Engineer: The target is a PadR family transcriptional regulator from Acidobacteriota: MTSLPDTVTREILLSFWKVHILHHAEERVIYGQWIANELRRHGYNISPGTLYPLLKRMELNGWLKCSQSPRAGAHARKEYRLTKEGARILTLIRAQVEQLYREVVEEVRDYRRRASPTR

The starting binder is a nanobody: QVQLQESGGGLVMTGGSLRLSCAVSGRTVDTFSMAWFRQAPGKEREFVSGMTGRRGNTYSADSVKDRFTISRDKTKNTVYLQMNSLKPEDTAVYYCAAAFTRLVSLLDDKELYTYWGQGTQVTVSS

This is the structural model for those sequences.
């Protein structure tokens, strides 16, 4: 028996989760429990053991910046905000998502014309 | 298909005015941040003025900010560049461009623009 369906699904979903995280970080400061609940509302069942390492990798890539809320001591939590590089990446990803949607969902096949550099 | 078509260019005297238009088809104009870029002969394409799609926040290059105004008309699905007090150094091909950014601080990064028009020539004579 192969275990490929679960592994393939998670591999693809990691990319979707990153896009969702970037999108929400553009509108607000986010934190782990909040984004986990937001992803679940969209049908993405992500565990804390997957989510927090994902956030750390996104911070190390320079897309998010982490700070700690200086609240009542031990109740401080990690907060994440979008960096300028993260916003640049999100902008480019939105263009790719729109192109992918047109090809995969709407079955439009002329995607190279939109990306063709002329000058 | 998203397409951008510029119009309104031409020959104008120093001190004169022109309004460029950019007709957007395929999507509503407020889907995108829209910008005008220009390219003079022998120079790199440079940012002129831009507007975010969602909120309509604008940003213009220092060289034009007191003379050029970007605007849009959602009912005509068109973006405009009103150019006043034109100078010979404004002579260039002007391009309309569209990007999926929502941040005013990214409007001037030409590498973020997905769709480009073919350009319209503006010539300012002495």
């Amino acid at each position: 028996m192969t275990s490929l369906p679960d592994t393939v699904t998670r591999e693809i979903l990691l990319s979707f989760w990153k896009v969702h995280i970037l999108h929400h970080a553009e509108e607000r400061v986010i934190y782990g429990q909040w984004i986990a609940n937001e992803l679940r509302r969209h049908g993405y069942n992500i565990s804390p053991g997957t989510l927090y390492p994902l956030l750390k990798r996104m911070e190390l890539n320079g897309w998010l910046k982490c700070s700690q809320s200086p609240r009542a001591g031990a109740h401080a939590r990690k907060e994440y905000r979008l960096t300028k590089e993260g916003a640049r990446i999100l902008t480019l990803i939105r263009a790719q998502v729109e192109q992918l949607y047109r090809e995969v969902v709407e079955e439009v096949r002329d995607y190279r014309r939109r990306a063709s550099p002329t000058r | 298909q998203v397409q951008l078509q510029e119009s309104g260019g031409g020959l104008v005297m120093t001190g004169g005015s022109l309004r460029l238009s950019c007709a957007v088809s395929g999507r509503t104009v407020d889907t995108f941040s829209m910008a005008w870029f220009r390219q003079a002969p022998g120079k790199e394409r440079e940012f002129v003025s831009g507007m975010t799609g969602r909120r309509g926040n604008t940003y213009s290059a220092d060289s034009v900010k007191d003379r050029f105004t970007i605007s849009r008309d959602k009912t005509k699905n068109t973006v405009y560049l009103q150019m006043n007090s034109l100078k010979p150094e404004d002579t260039a091909v002007y391009y309309c461009a569209a990007a999926f950014t929502r941040l005013v601080s990214l409007l001037d990064d030409k590498e973020l623009y997905t769709y480009w028009g073919q350009g319209t020539q503006v010539t300012v004579s002495s």

Where do they meet?

Analyst: On a mostly helical surface spanning target residues Ala25 to Glu27 and parts of the stretch from Leu82 to Arg102. The binder's CDR3 loop lies across target Ala87, Thr91, Leu92 and Ala95, among charged neighbours. Numbering is sequential along each chain and follows no antibody scheme. All structures and outcomes here are computed predictions, untested by experiment.

Engineer: What do p.Leu103Arg and p.Ser105Glu do together in CDR3?

Analyst: They give a predicted gain, and this variant becomes the current lead. Binder Arg103 rests against target Ala87 as leucine did, while position 105 still only grazes target Lys84. Binder Arg102 loses its packing against target Arg94. These contacts don't explain the gain, and neither substitution can be credited alone.

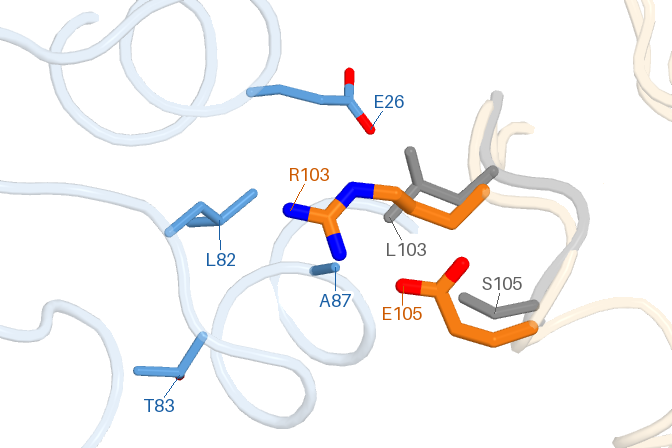
The p.Leu103Arg and p.Ser105Glu substitutions, with old side chains gray, new ones orange, and target Glu26, Leu82, Thr83 and Ala87 blue. Dashes in these pictures mark polar contacts in a single prediction; the text counts only contacts that most of the models share.

Engineer: And p.Thr101Ala, in the same loop?

Analyst: Computed binding goes up, so alanine is carried forward. It gives up threonine's hydrogen bond to target Thr91 but stays against that residue. Meanwhile binder Arg102 regains its contact with target Arg94, and binder Glu105 settles against target Lys84. The benefit may come from how the surrounding loop sits in this particular design.

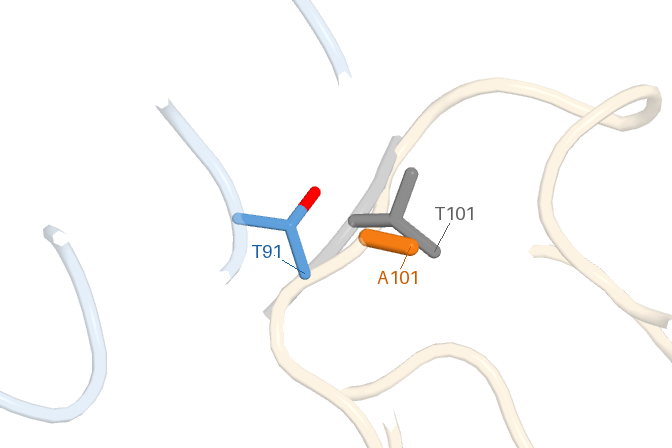
The p.Thr101Ala substitution beside target Thr91.

Engineer: How does p.Thr114Ser fare, near the end of CDR3?

Analyst: It is predicted to be tolerated, with no real gain, so the current lead keeps threonine. Either side chain only brushes target Ala95, which suggests that threonine's methyl group contributes little.

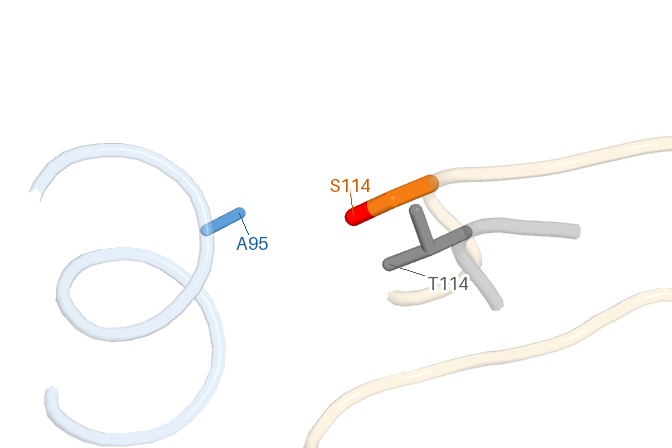
The p.Thr114Ser substitution with target Ala95.

Engineer: What about p.Phe100Arg in CDR3?

Analyst: That brings a large predicted loss and is dropped. Binder Phe100 lies against target Arg94, Ala95 and Glu98, with a backbone hydrogen bond to Arg94. The arginine variant cannot be placed reliably, so its contacts are unknown. A flexible, charged chain is probably a poor replacement for a broad nonpolar ring on this helix.

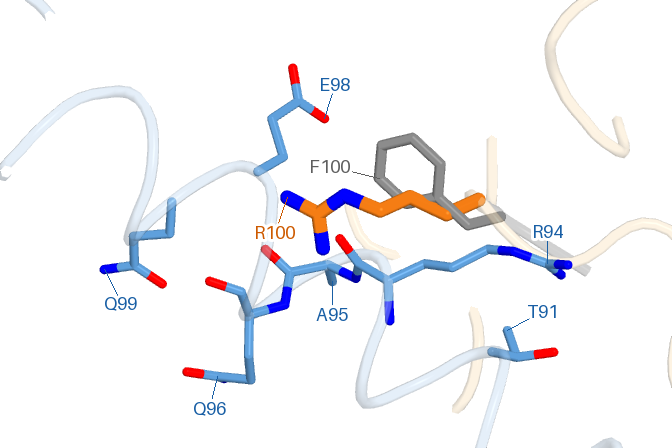
The p.Phe100Arg variant laid onto the earlier design's pose, near target Thr91, Arg94, Ala95 and Glu98.

Engineer: What happens with p.Asp109Glu, also in CDR3?

Analyst: Computed binding stays about level, and aspartate remains. Binder Asp109 forms a salt bridge with target Arg88. The longer glutamate keeps it, lies along Arg88 and also pairs with target Lys84. Extra salt bridges need not help, perhaps because shedding water and ordering a longer side chain offset the attraction.

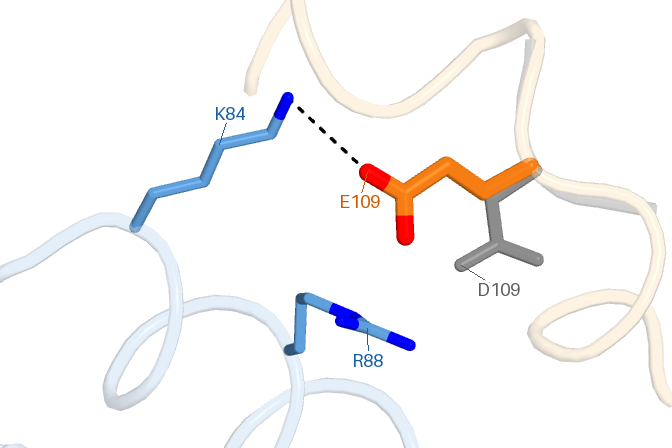
The p.Asp109Glu substitution with target Lys84 and Arg88.

Engineer: And p.Phe100Gly?

Analyst: It is predicted to bind far worse, so phenylalanine stays. Glycine removes the ring that covered target Arg94, Ala95 and Glu98, and no dependable binding arrangement emerges. Lost packing is a likely cause, possibly compounded by a more flexible loop.

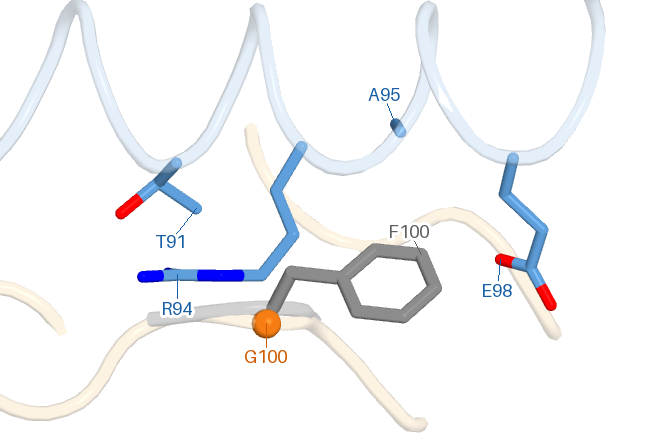
The p.Phe100Gly substitution facing target Thr91, Arg94, Ala95 and Glu98.

Engineer: Over in CDR1, what does p.Arg27Trp do?

Analyst: It is predicted to strengthen binding and joins the current lead. The salt bridge from binder Arg27 to target Glu98 disappears, and tryptophan makes no lasting target contact. However, binder Phe32 now leans on target Arg94, and binder Arg102 gains a salt bridge to target Glu26. The effect therefore seems indirect, perhaps through a shift in the loops.

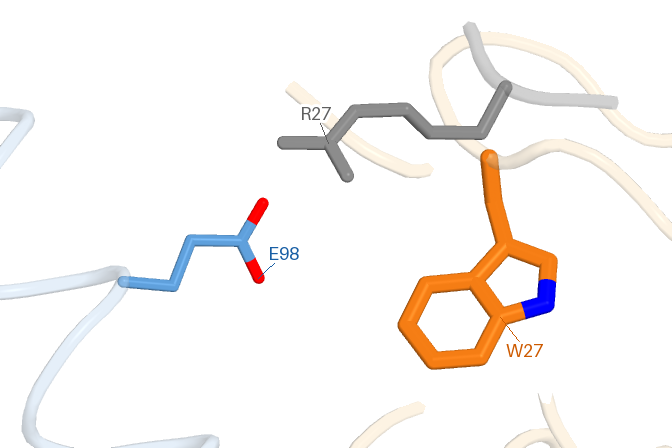
The p.Arg27Trp substitution with target Glu98.

Engineer: What about p.Phe32Ile in CDR1 together with p.Tyr115Phe in CDR3?

Analyst: Computed binding goes down sharply, and neither is kept. Isoleucine loses the contact that binder Phe32 made with target Arg94. Binder Tyr115 only skimmed target Glu98 and target Arg102, and without its hydroxyl it skims just Glu98. Losing the ring at position 32 is a plausible cause, but the pair doesn't separate the two effects.

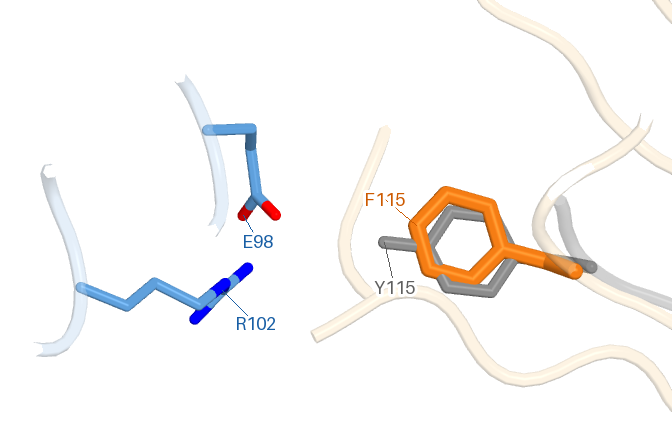
The p.Tyr115Phe substitution with target Glu98 and Arg102.

Engineer: How does p.Leu106Gln turn out in CDR3?

Analyst: It is predicted to be damaging, so leucine is retained. Binder Leu106 nestles among target Lys84, Ala87 and Arg88. Glutamine instead hydrogen-bonds to target Thr91 and the backbone of Ala87. Lysine and arginine have long hydrocarbon stems, so this patch probably suits a nonpolar partner better than its charges suggest.

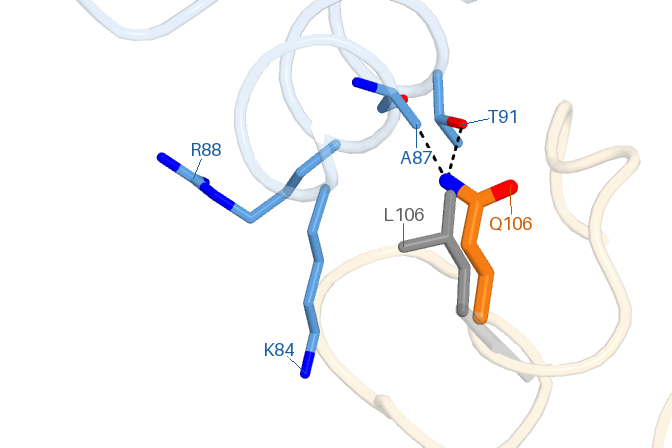
The p.Leu106Gln substitution among target Lys84, Ala87, Arg88 and Thr91.

Engineer: And p.Phe32Ser combined with p.Arg54Ser, which is in CDR2?

Analyst: The pair gives a predicted loss and is set aside. Binder Phe32 rested on target Arg94, and binder Arg54 had marginal contact with target Glu27. Neither serine holds a contact, although binder Tyr115 gains a hydrogen bond to target Arg102. Both variants lacking Phe32 do worse, which points toward the ring, but each carries another substitution.

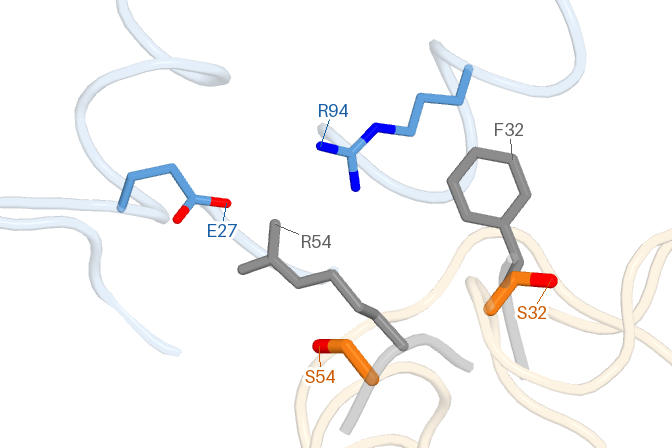
The p.Phe32Ser and p.Arg54Ser substitutions with target Glu27 and Arg94.

Engineer: What if threonine returns, with p.Ala101Thr?

Analyst: Predicted binding is essentially unchanged, and alanine stays. Both residues sit against target Thr91. With threonine, binder Arg102 adds a backbone hydrogen bond to target Glu26 and packing against Glu27. Alanine's earlier advantage doesn't reappear now that binder Trp27 is present, so it may depend on context.

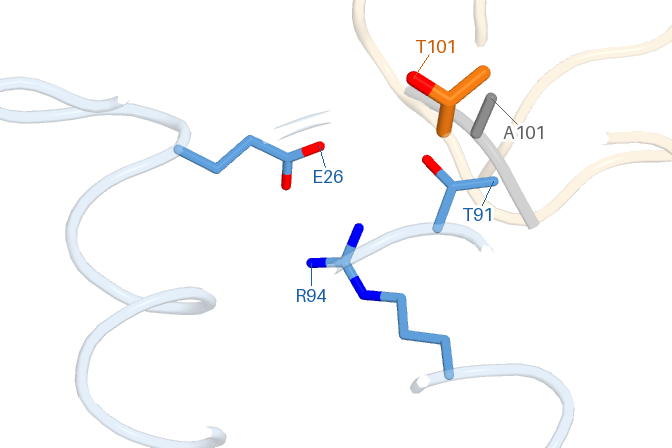
The p.Ala101Thr substitution near target Glu26, Thr91 and Arg94.

Engineer: What comes of p.Arg102Pro with p.Leu112Ile, both in the binder's CDR3?

Analyst: They are predicted to weaken binding greatly and are discarded. Proline touches target Glu26 and Ala87 but cannot make arginine's salt bridges to Glu26 and Glu27. Isoleucine keeps leucine's contacts with target Thr91 and Leu92 while losing Arg88. Binder Gln1 also gains a hydrogen bond to target Arg102. Proline may strain the loop, or isoleucine's branching may fit poorly, but neither is isolated here.

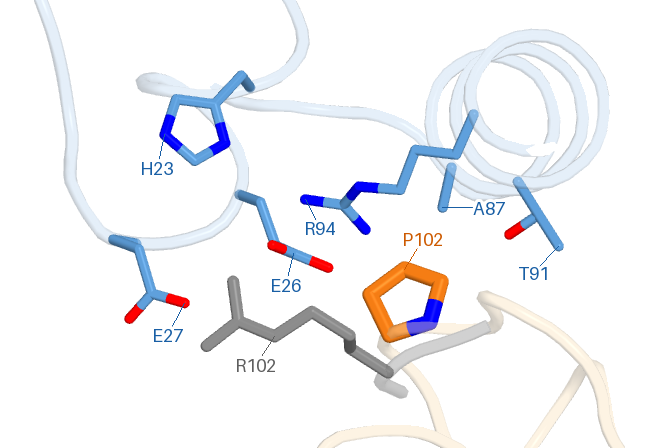
The binder's p.Arg102Pro substitution near target Glu26, Glu27, Ala87 and Arg94.

Engineer: How about p.Phe100Asp?

Analyst: The predicted loss is large, and the current lead stands. Aspartate keeps the backbone hydrogen bond and packing with target Arg94 and adds a salt bridge to it. Yet it loses target Ala95 and Glu98, while binder Phe32 and Ala101 lose their packing against target Arg94 and Thr91, respectively. Taken with arginine and glycine, this suggests that the position needs the ring's nonpolar bulk.

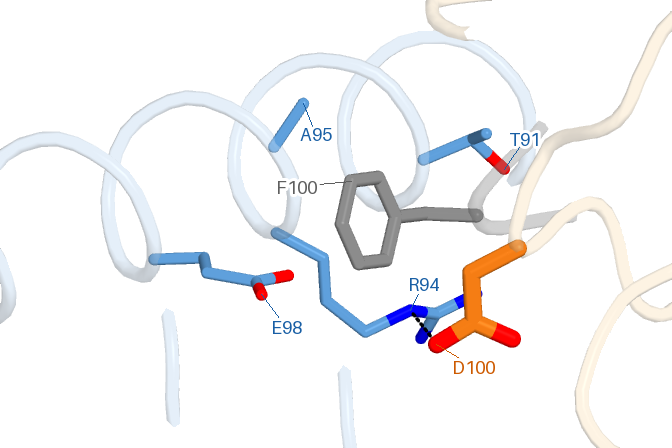
The p.Phe100Asp substitution with target Thr91, Arg94, Ala95 and Glu98.

Engineer: What does p.Arg54Lys do in CDR2?

Analyst: Computed binding hardly moves, so arginine is kept. It only just reaches target Glu27, and lysine, though also positive, makes no consistent contact. There seems to be little to lose here.

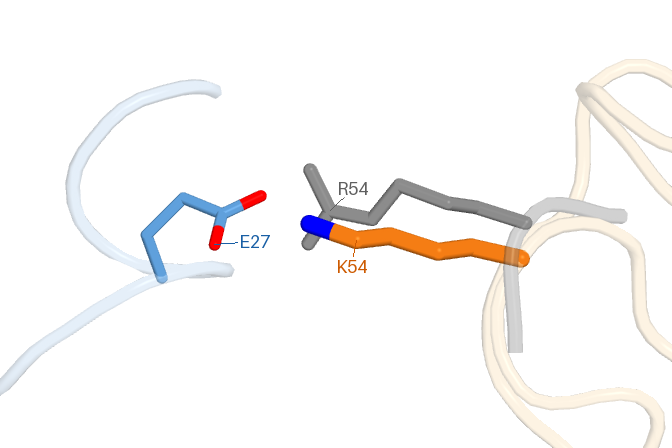
The p.Arg54Lys substitution with target Glu27.

Engineer: And p.Arg102Asn in the binder?

Analyst: It is predicted to be tolerated but no better, and is not adopted. Arginine's salt bridges to target Glu26 and Glu27 go, as does its closeness to the like-charged target Arg94. Asparagine lies against Glu26 and hydrogen-bonds to it. Binder Arg55 now pairs with target Glu27, and binder Arg103 hydrogen-bonds to the backbone of target Glu26. These replacements and the reduced repulsion probably compensate.

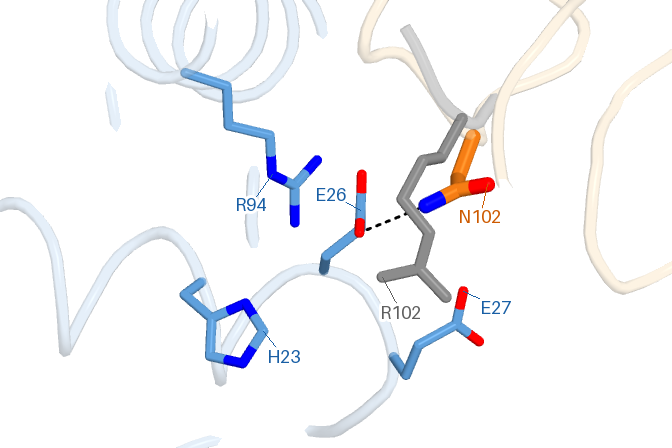
The binder's p.Arg102Asn substitution with target His23, Glu26, Glu27 and Arg94.

Engineer: What about p.Ala101Val?

Analyst: This variant is predicted to bind worse, so alanine remains. Alanine sits against target Thr91, whereas valine scarcely meets it. Size alone doesn't explain this, since similarly shaped threonine is tolerated. Perhaps the spot accepts a hydroxyl more readily than another methyl.

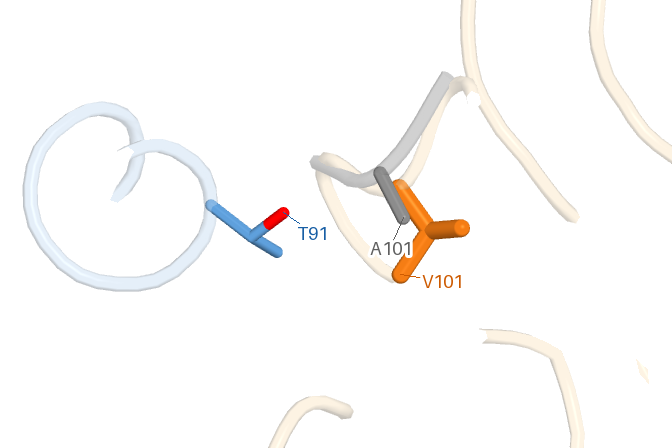
The p.Ala101Val substitution beside target Thr91.

Engineer: Which design is best overall?

Analyst: The one carrying p.Arg27Trp, p.Thr101Ala, p.Leu103Arg and p.Ser105Glu. It is predicted to bind far better than the start, with moderate confidence in the modelled interface. Its sequence is: QVQLQESGGGLVMTGGSLRLSCAVSGWTVDTFSMAWFRQAPGKEREFVSGMTGRRGNTYSADSVKDRFTISRDKTKNTVYLQMNSLKPEDTAVYYCAAAFARRVELLDDKELYTYWGQGTQVTVSS

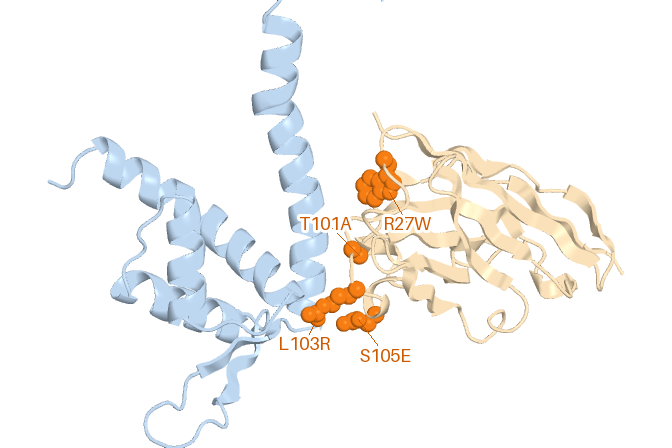
The whole final complex, with the target pale blue, the binder pale orange and side chains that differ from the start as orange spheres.

Engineer: So what does this target want from a binder?

Analyst: The predictions favor nonpolar packing from CDR3: an aromatic ring at binder position 100 against target Arg94, Ala95 and Glu98, and leucine at 106 against target Lys84, Ala87 and Arg88. Binder Leu112, over target Arg88, Thr91 and Leu92, and binder Phe32, on target Arg94, also look worth keeping, though that evidence comes from paired substitutions.

Binder position 101 suits alanine, or threonine in the final context, and 102 accepts arginine or asparagine as a polar partner for target Glu26. Binder Trp27 is favored without a steady contact of its own. Binder Arg103, which ends up against target Leu82, is supported only together with Glu105.

The predictions argue against charge or glycine at binder position 100, valine at 101, glutamine at 106, and proline at 102 combined with isoleucine at 112. Above all, they disfavor trading the central packing for extra hydrogen bonds or salt bridges.